Client: The target is a bacterial acetyltransferase.

Target sequence: MDLAKMLASIKIERRAELVTVVSLPEPVAQGDGVHAVLTEVEGTTVITTLDEAERRGWPANFVAVWLTVQVHSSLEAVGLTAAISRALTERQIPCNVLAGFYHDHLLVPVDRADEAVATLESLAEPAN

Starting minibinder: SEEEERERRRLRRELKKARERFLELRRENPNLSEIRISYFKEFYGLARGLAEDGGFYWAGLLIKAMRKIIRRIEAEQ

A model of the two together, with the target as the first chain:
Amino acid sequence: MDLAKMLASIKIERRAELVTVVSLPEPVAQGDGVHAVLTEVEGTTVITTLDEAERRGWPANFVAVWLTVQVHSSLEAVGLTAAISRALTERQIPCNVLAGFYHDHLLVPVDRADEAVATLESLAEPAN
Amino acid sequence: SEEEERERRRLRRELKKARERFLELRRENPNLSEIRISYFKEFYGLARGLAEDGGFYWAGLLIKAMRKIIRRIEAEQ
């Protein structure tokens, strides 16, 4: 599937939950509000709901919306992530990309989320 | 629109009420966690900006988060 066809069908799903990203010195199991974990040399990166982070007393200042790119292309197309990142960069919207087995996911600041969705969905329209 | 202005006014009222309650709880609980205070301040600032910019859904979710913080503090008293 070529990039132009993937972009023409691009849809962005917004999760209804707000999330944050923290780094913890100890491992944390997924589940409940904890949606993703990544082992790094500096610690365990955790993506979790705001409610779980507050409940756990985790020190986080980042509030994000979890976006899922609904283009399904097995083993994912060359250029999709680059096109997404470039579009958001041109609008100076911060974006953290998570590569899922089926989809790319994006974390964007909550106060830029509606703009980010509109920007990405405009990729389905002819260039002006 | 008139509906958007009505929603914005509702959110402003909810934000003011939550902030006033939190400030009262903070005075009653001088040992309140700095992390919890930081979360409330962050949520308030974001929710206020979102309410003004028409991000009503996200502002609403942040206000709910602020209320949960308040309820947890109240339950600990």

All structures and binding outcomes here come from computer prediction rather than measurement.

The first mutant is K68R+R72Q, in binder helix 3. K68 grazes target D51, while R72 forms salt bridges with target D51 and E54, near target R55. Does it improve recognition?

Consultant: No, predicted recognition worsens. R68 takes over both salt bridges, but Q72 hardly reaches E54, and binder R36 loses its own bridge to that residue. Moving the positive charge one helical turn apparently fails to replace it.

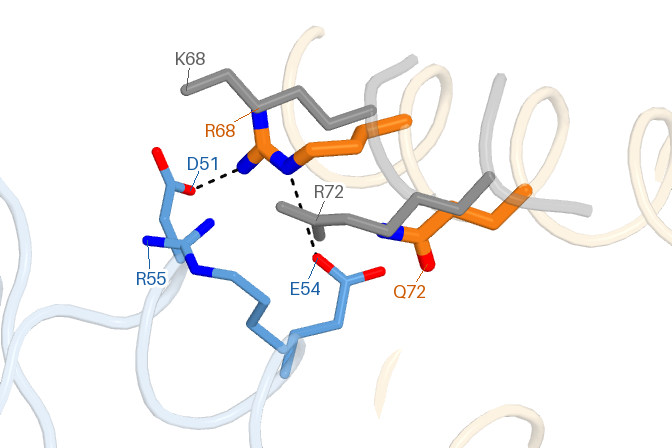
K68R+R72Q beside target D51, E54 and R55, with old side chains gray, new ones orange and target residues blue. Dashes in these pictures mark polar contacts in a single prediction; some don't hold up in repeat predictions, and the text doesn't count them.

Client: G55K+R72W replaces that same bridging arginine and a binder loop glycine that brushes target D114. Is the binder predicted to become less sticky?

Consultant: Yes, far less sticky in the prediction, with no reliable placement on the target. Losing the salt bridges or the glycine's backbone freedom could each be responsible.

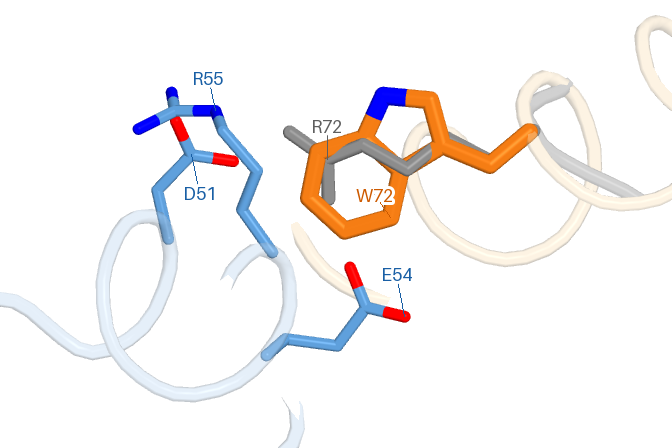
R72W, laid onto the earlier design's pose, with target D51, E54 and R55.

Client: Binder L50, in helix 2, rests on target V110 and D111, and binder I69, in helix 3, on target E54. True or false: L50V+I69L is predicted to bind less tightly than the incumbent.

Consultant: False; computed binding is roughly equal, so the incumbent stays. V50 keeps only D111, L69 still meets E54, and binder Y39 adds hydrogen bonds to the target backbone. Small gains and losses may cancel.

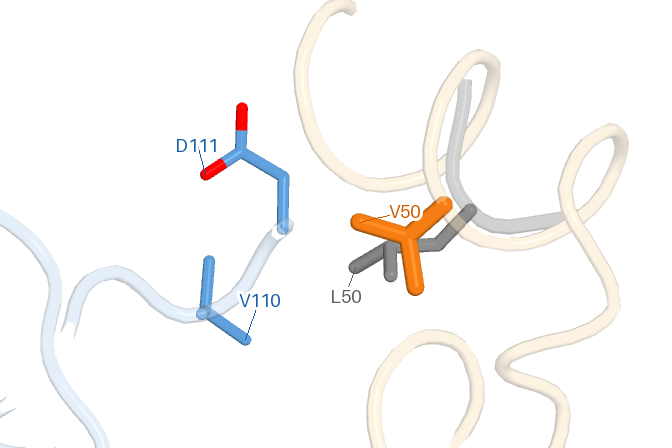
L50V with target V110 and D111.

Client: In binder helix 2, R36 bridges to target E54, and E42 skims target N61 and V63. Should R36W+E42D be considered a gain-of-binding mutant?

Consultant: No, it is predicted to lose binding. W36 only brushes E54, and the shorter D42 has no lasting contact. The missing charge pair is a plausible cause, though the two substitutions cannot be separated.

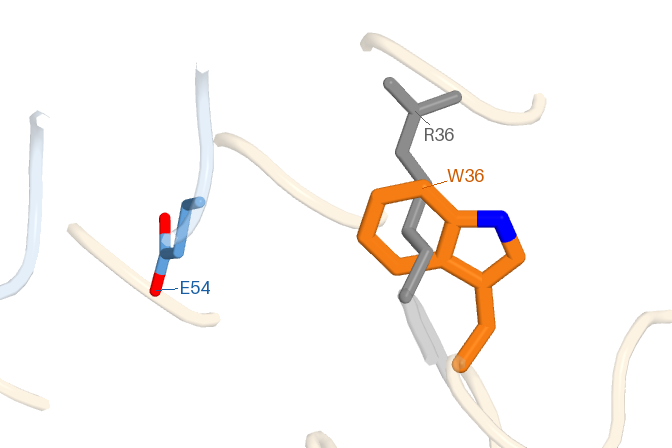
R36W with target E54.

Client: I35T+A51V alters binder helix 2, where I35 lies against target loop residues G57 and P59 and A51 makes no steady contact. Would one anticipate weaker binding in the prediction?

Consultant: No, comparable binding is predicted. T35 keeps G57 but lets go of P59, and V51 stays off the target. The contact with that proline seems dispensable here.

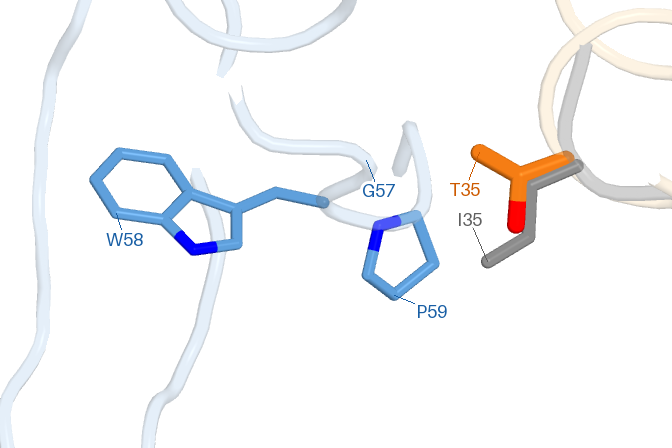
I35T with target G57, W58 and P59.

Client: R36Y+R72H replaces both binder arginines that pair with target E54. Any binding penalty?

Consultant: Yes, a large predicted penalty, and no trustworthy pose emerges. Tyrosine is neutral and histidine mostly so, which probably leaves the target's acidic helix short of charged partners.

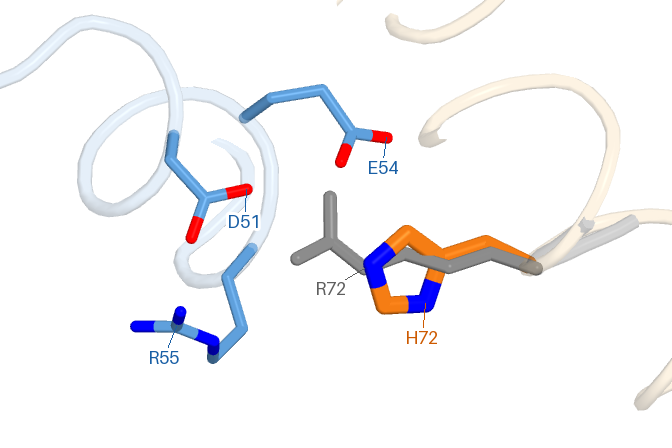
R72H, laid onto the earlier design's pose, with target D51, E54 and R55.

Client: Binder Y39, in helix 2, contacts target A53, E54, W58 and A60, hydrogen bonding to the backbone of the last two. Does Y39F+R72D, which also replaces the bridging R72, improve recognition?

Consultant: No, modelled recognition is much worse. F39 touches P59 and A60 without hydrogen bonds, D72 leaves the interface, and binder R36 and I69 lose target E54. An aspartate facing two target acids is likely repelled, and the missing hydroxyl may add to the damage.

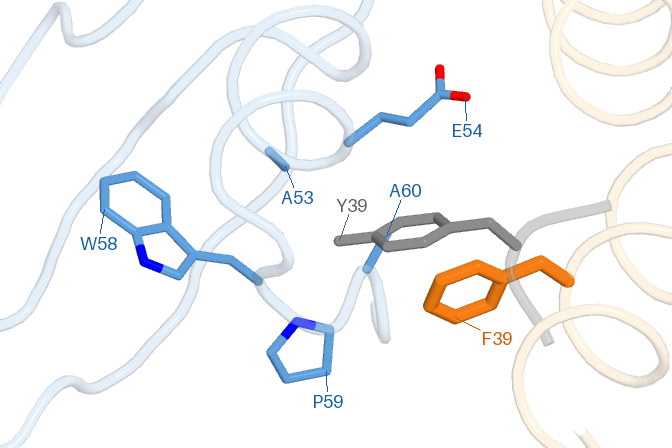
Y39F with target A53, E54, W58, P59 and A60.

Client: Binder F43, in helix 2, sits against target L50 and V63. With F43Y alone, is the binder expected to become less sticky?

Consultant: No, it is predicted to be about equally sticky and is not kept. Y43 holds target L50 but loses V63. There seems to be room for the hydroxyl, but no reward for it here.

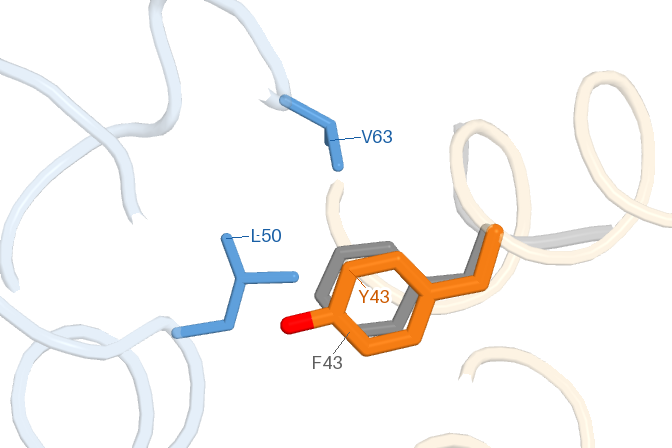
F43Y with target L50 and V63.

Client: Binder G55 lies just beside target D114, and L61, in helix 3, leans on target L18. True or false: as modelled, G55Y+L61M binds less tightly than the incumbent.

Consultant: True, far less tightly by prediction. Y55 reaches D114 and M61 keeps L18, but binder F43 and L46 lose target V63 and V110 respectively. Both mutants replacing G55 fare badly, so the loop may need glycine, although neither isolates it.

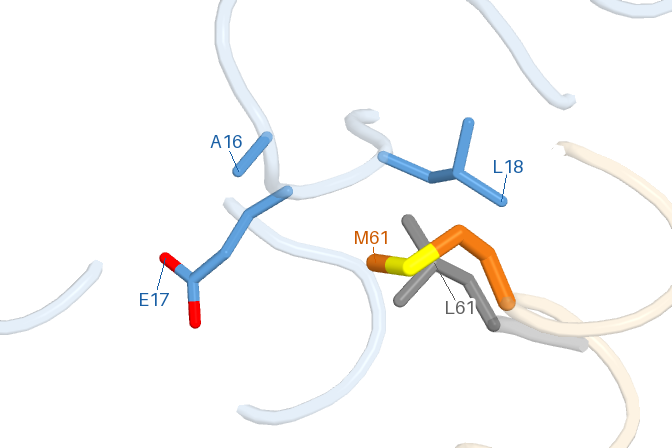
L61M with target A16, E17 and L18.

Client: I35N+W58M changes binder I35, on target G57 and P59, and binder W58 in helix 3, which covers target R14, L18, V65 and V110 and hydrogen bonds to D114. Is this a gain-of-binding mutant?

Consultant: No, computed binding falls. N35 hydrogen bonds to the G57 backbone, while M58 retains R14, V65 and V110 but loses L18 and the D114 bond. Methionine may give up a polar interaction without supplying another, though N35 could share the blame.

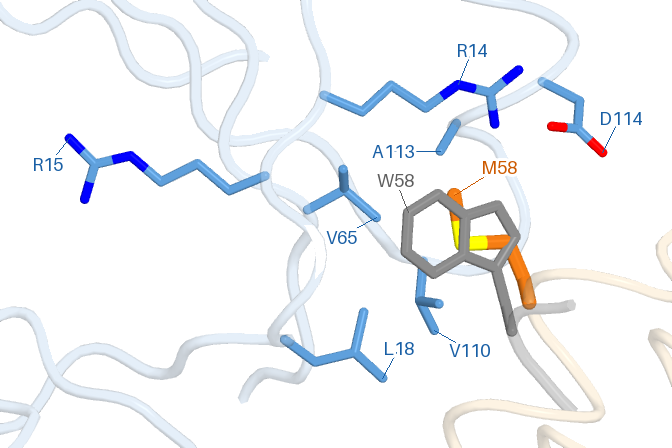
W58M with target R14, R15, L18, V65, V110, A113 and D114.

Client: In binder helix 3, L62 nestles against target L18, and K68 just reaches target D51. Is L62M+K68H expected to bind less well?

Consultant: Yes, much weaker binding is predicted, with no dependable pose. A more flexible side chain at 62 or less positive charge at 68 might each unsettle this helix.

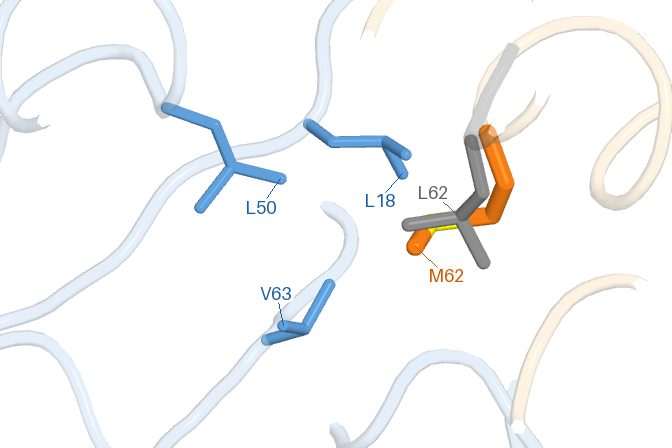
L62M with target L18, L50 and V63.

Client: Any binding penalty from I35Q+E42W? Binder I35 touches target G57 and P59, and binder E42 is barely in contact with target N61 and V63.

Consultant: None is predicted, and no bonus either. Q35 keeps G57, and W42 spreads over target L50 and A60 through V63. Meanwhile binder F43 loses V63 and L46 loses V110, so the big ring may displace as much packing as it adds.

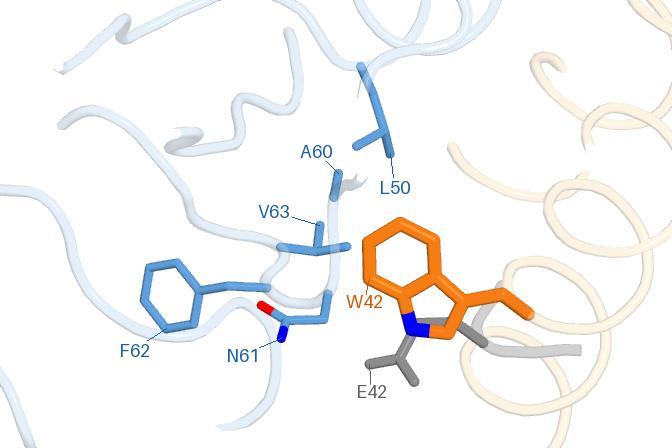
E42W with target L50, A60, N61, F62 and V63.

Client: F43Y+K68D alters the binder ring on target L50 and V63 and the lysine near target D51. Does it confer improved recognition?

Consultant: No, predicted recognition drops sharply, and the binder finds no convincing position. Since F43Y alone is neutral, K68D is the likely cause, presumably because it sets a negative charge beside D51.

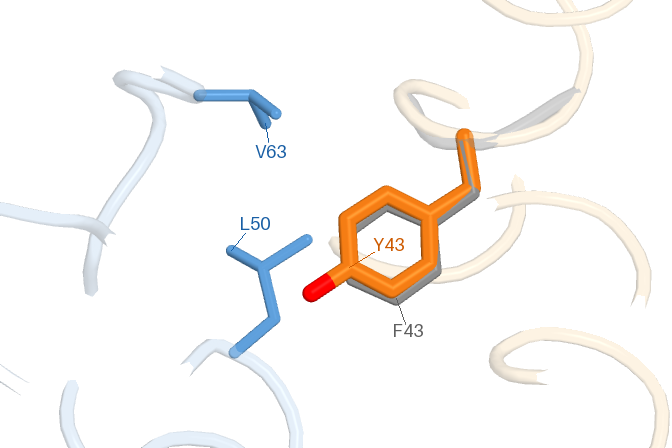
F43Y, laid onto the earlier design's pose, with target L50 and V63.

Client: Binder L50 contacts target V110 and D111, and binder L62 contacts target L18. With L50M+L62M, does the modelled binder become less sticky?

Consultant: Yes, much less sticky as modelled. Both methionines keep those partners and M62 adds target V63, so the contacts do not explain it. L62M now appears in two heavy losses, making it suspect without isolating it.

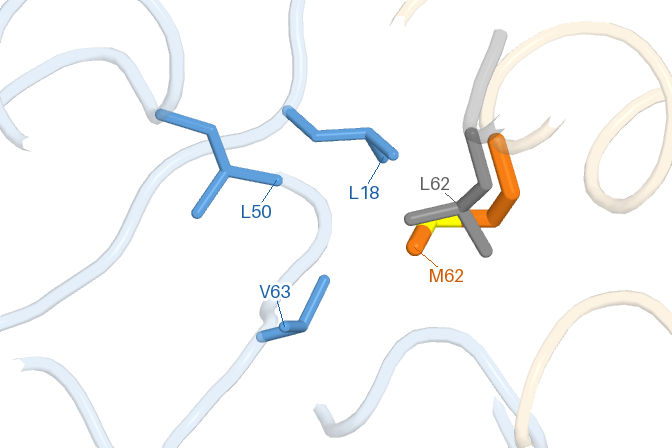
L62M with target L18, L50 and V63.

Client: Binder E42 grazes target N61 and V63, while its neighbor F43 lies on target L50 and V63. True or false: E42L+F43Y is computed to bind less tightly than the incumbent.

Consultant: False; it is predicted to bind more tightly and becomes the incumbent. L42 settles against N61 and V63, and Y43 keeps target L50 and hydrogen bonds to E54, though binder R36 loses its bridge there. F43Y alone is neutral, so the gain probably needs the leucine, which suits a nonpolar valine better than glutamate does.

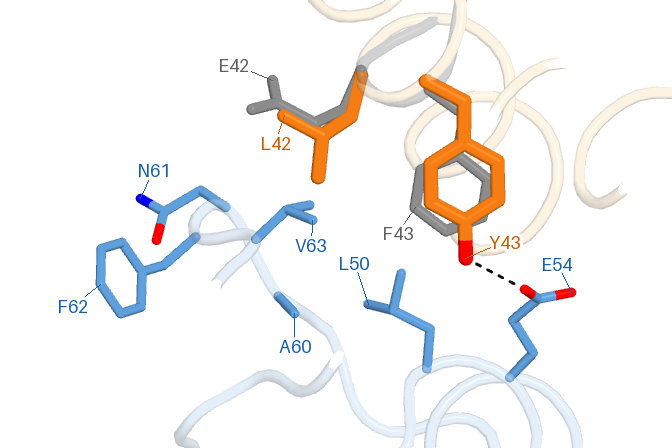
E42L+F43Y with target L50, E54, A60, N61, F62 and V63.

Client: Binder Y39 now touches target A53, E54 and A60 and bonds to the backbone of target W58, while L42 covers target N61 and V63. Should Y39F+L42R be considered a gain-of-binding mutant?

Consultant: No, it loses predicted binding. F39 keeps the packing but not the hydrogen bond, and R42 bonds to the N61 backbone while abandoning V63. Binder Y43 also loses target E54, and K68 a salt bridge to target D51, although the R36 bridge returns. Either substitution could be responsible.

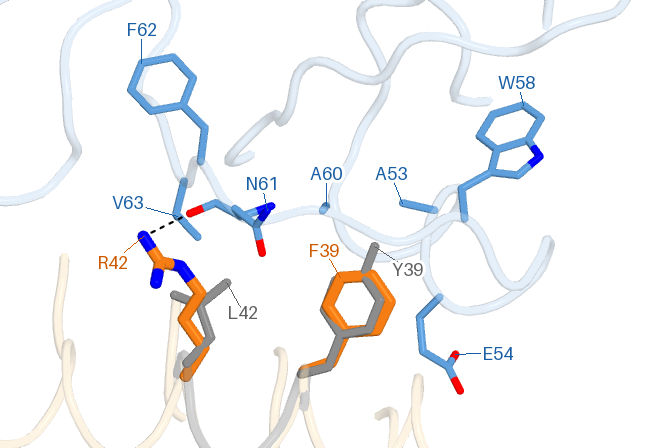
Y39F+L42R with target A53, E54, W58, A60, N61, F62 and V63.

Client: Binder W58 spans target R14, L18, V65, V110 and A113 and bonds to D114, while binder I69 rests on target E54. Would W58D+I69T be expected to bind less well?

Consultant: No, better binding is predicted, and both substitutions carry forward. D58 forms a salt bridge with R14 and still touches V110, despite lying near the like-charged D114. T69 hydrogen bonds to E54, and binder Y57 comes to rest on R14. Matching the target's charged groups seems to outweigh the lost bulk, but neither substitution can take sole credit.

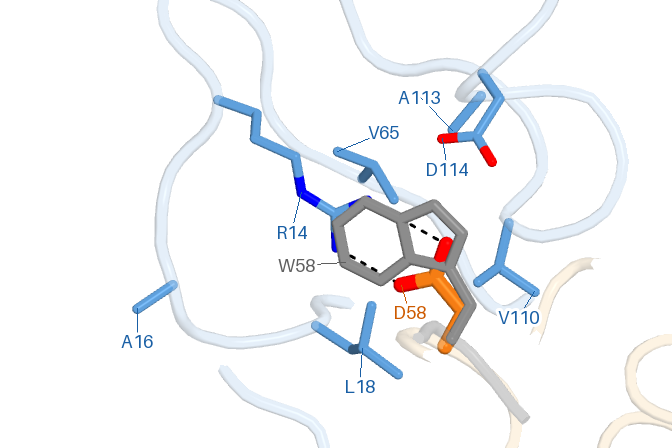
W58D with target R14, A16, L18, V65, V110, A113 and D114.

Client: Binder Y39 contacts target A53, E54, W58 and A60, with a hydrogen bond to the W58 backbone. Any binding penalty from Y39N?

Consultant: None; the prediction is a bonus, making this the incumbent. N39 bonds to the backbone of both W58 and A60 and lies against P59 and A60. Binder Y43 trades target E54 for A60 and V63. A compact amide apparently suits this loop better than a ring, and unlike phenylalanine it can hydrogen bond.

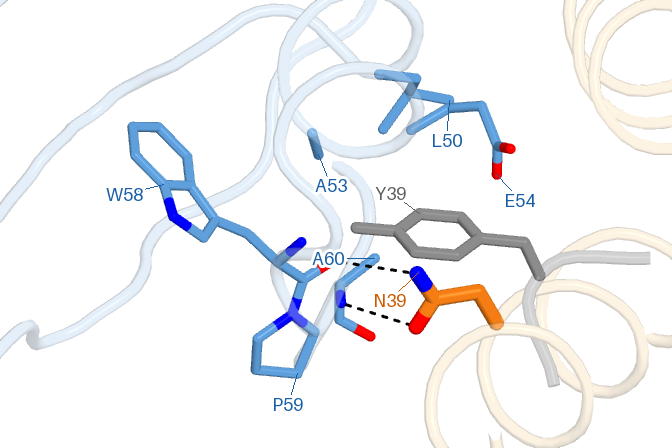
Y39N with target L50, A53, E54, W58, P59 and A60.

Client: Binder L62 sits on target L18, and binder K68 now forms a salt bridge with target D51. Does L62V+K68L improve recognition?

Consultant: No, computed recognition worsens. The shorter V62 only skims L18 and V110, and L68 touches D51 with no charge to offer. Binder N39 and Y43 gain hydrogen bonds to target E54, but these apparently do not compensate.

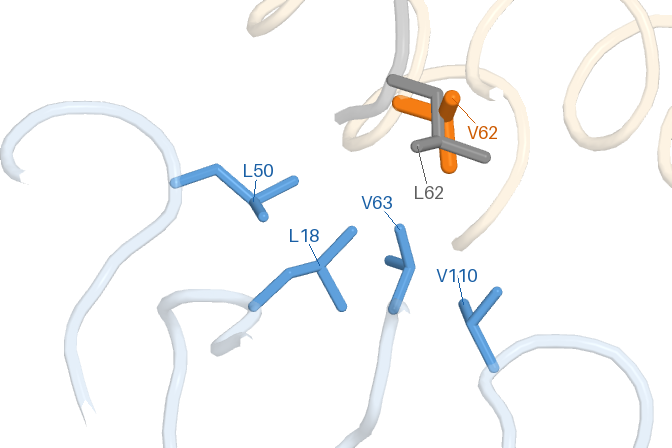
L62V with target L18, L50, V63 and V110.

Client: Which design is best overall?

Consultant: The one carrying Y39N+E42L+F43Y+W58D+I69T. It is predicted to bind far better than the start, with a confidently modelled interface.

Its sequence: SEEEERERRRLRRELKKARERFLELRRENPNLSEIRISNFKLYYGLARGLAEDGGFYDAGLLIKAMRKTIRRIEAEQ

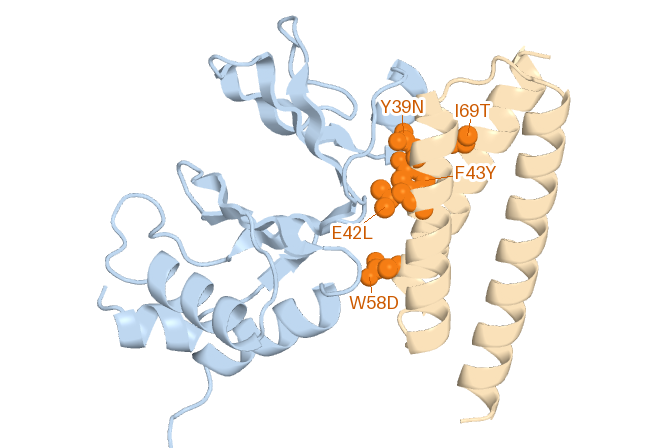
The final complex, with the target pale blue, the binder pale orange and side chains differing from the start as orange spheres.

Client: What does this target want from a binder?

Consultant: The predictions favor positive and polar partners for the target's acidic D51 and E54: binder R36, K68 and R72, with T69 donating a hydrogen bond. They favor a small amide at binder 39 for the backbone of target W58 and A60, the only gain traced to a lone substitution. An aspartate at binder 58, facing target R14, is favored in company with T69.

Between these polar anchors they favor close packing: binder L42, Y43 and L46 around target V63, binder L46 and L50 on target V110, and binder L61 and L62 on target L18. Binder 35 appears more forgiving.

They disfavor acids at binder 68 or 72, and every mutant replacing R36, G55, L62, K68 or R72 fares worse, as do both with phenylalanine at 39. Those substitutions all come in pairs, so individual blame remains an inference. Extra bulk alone is not favored either: tryptophan at binder 42 touches more of the target without any predicted gain for its mutant.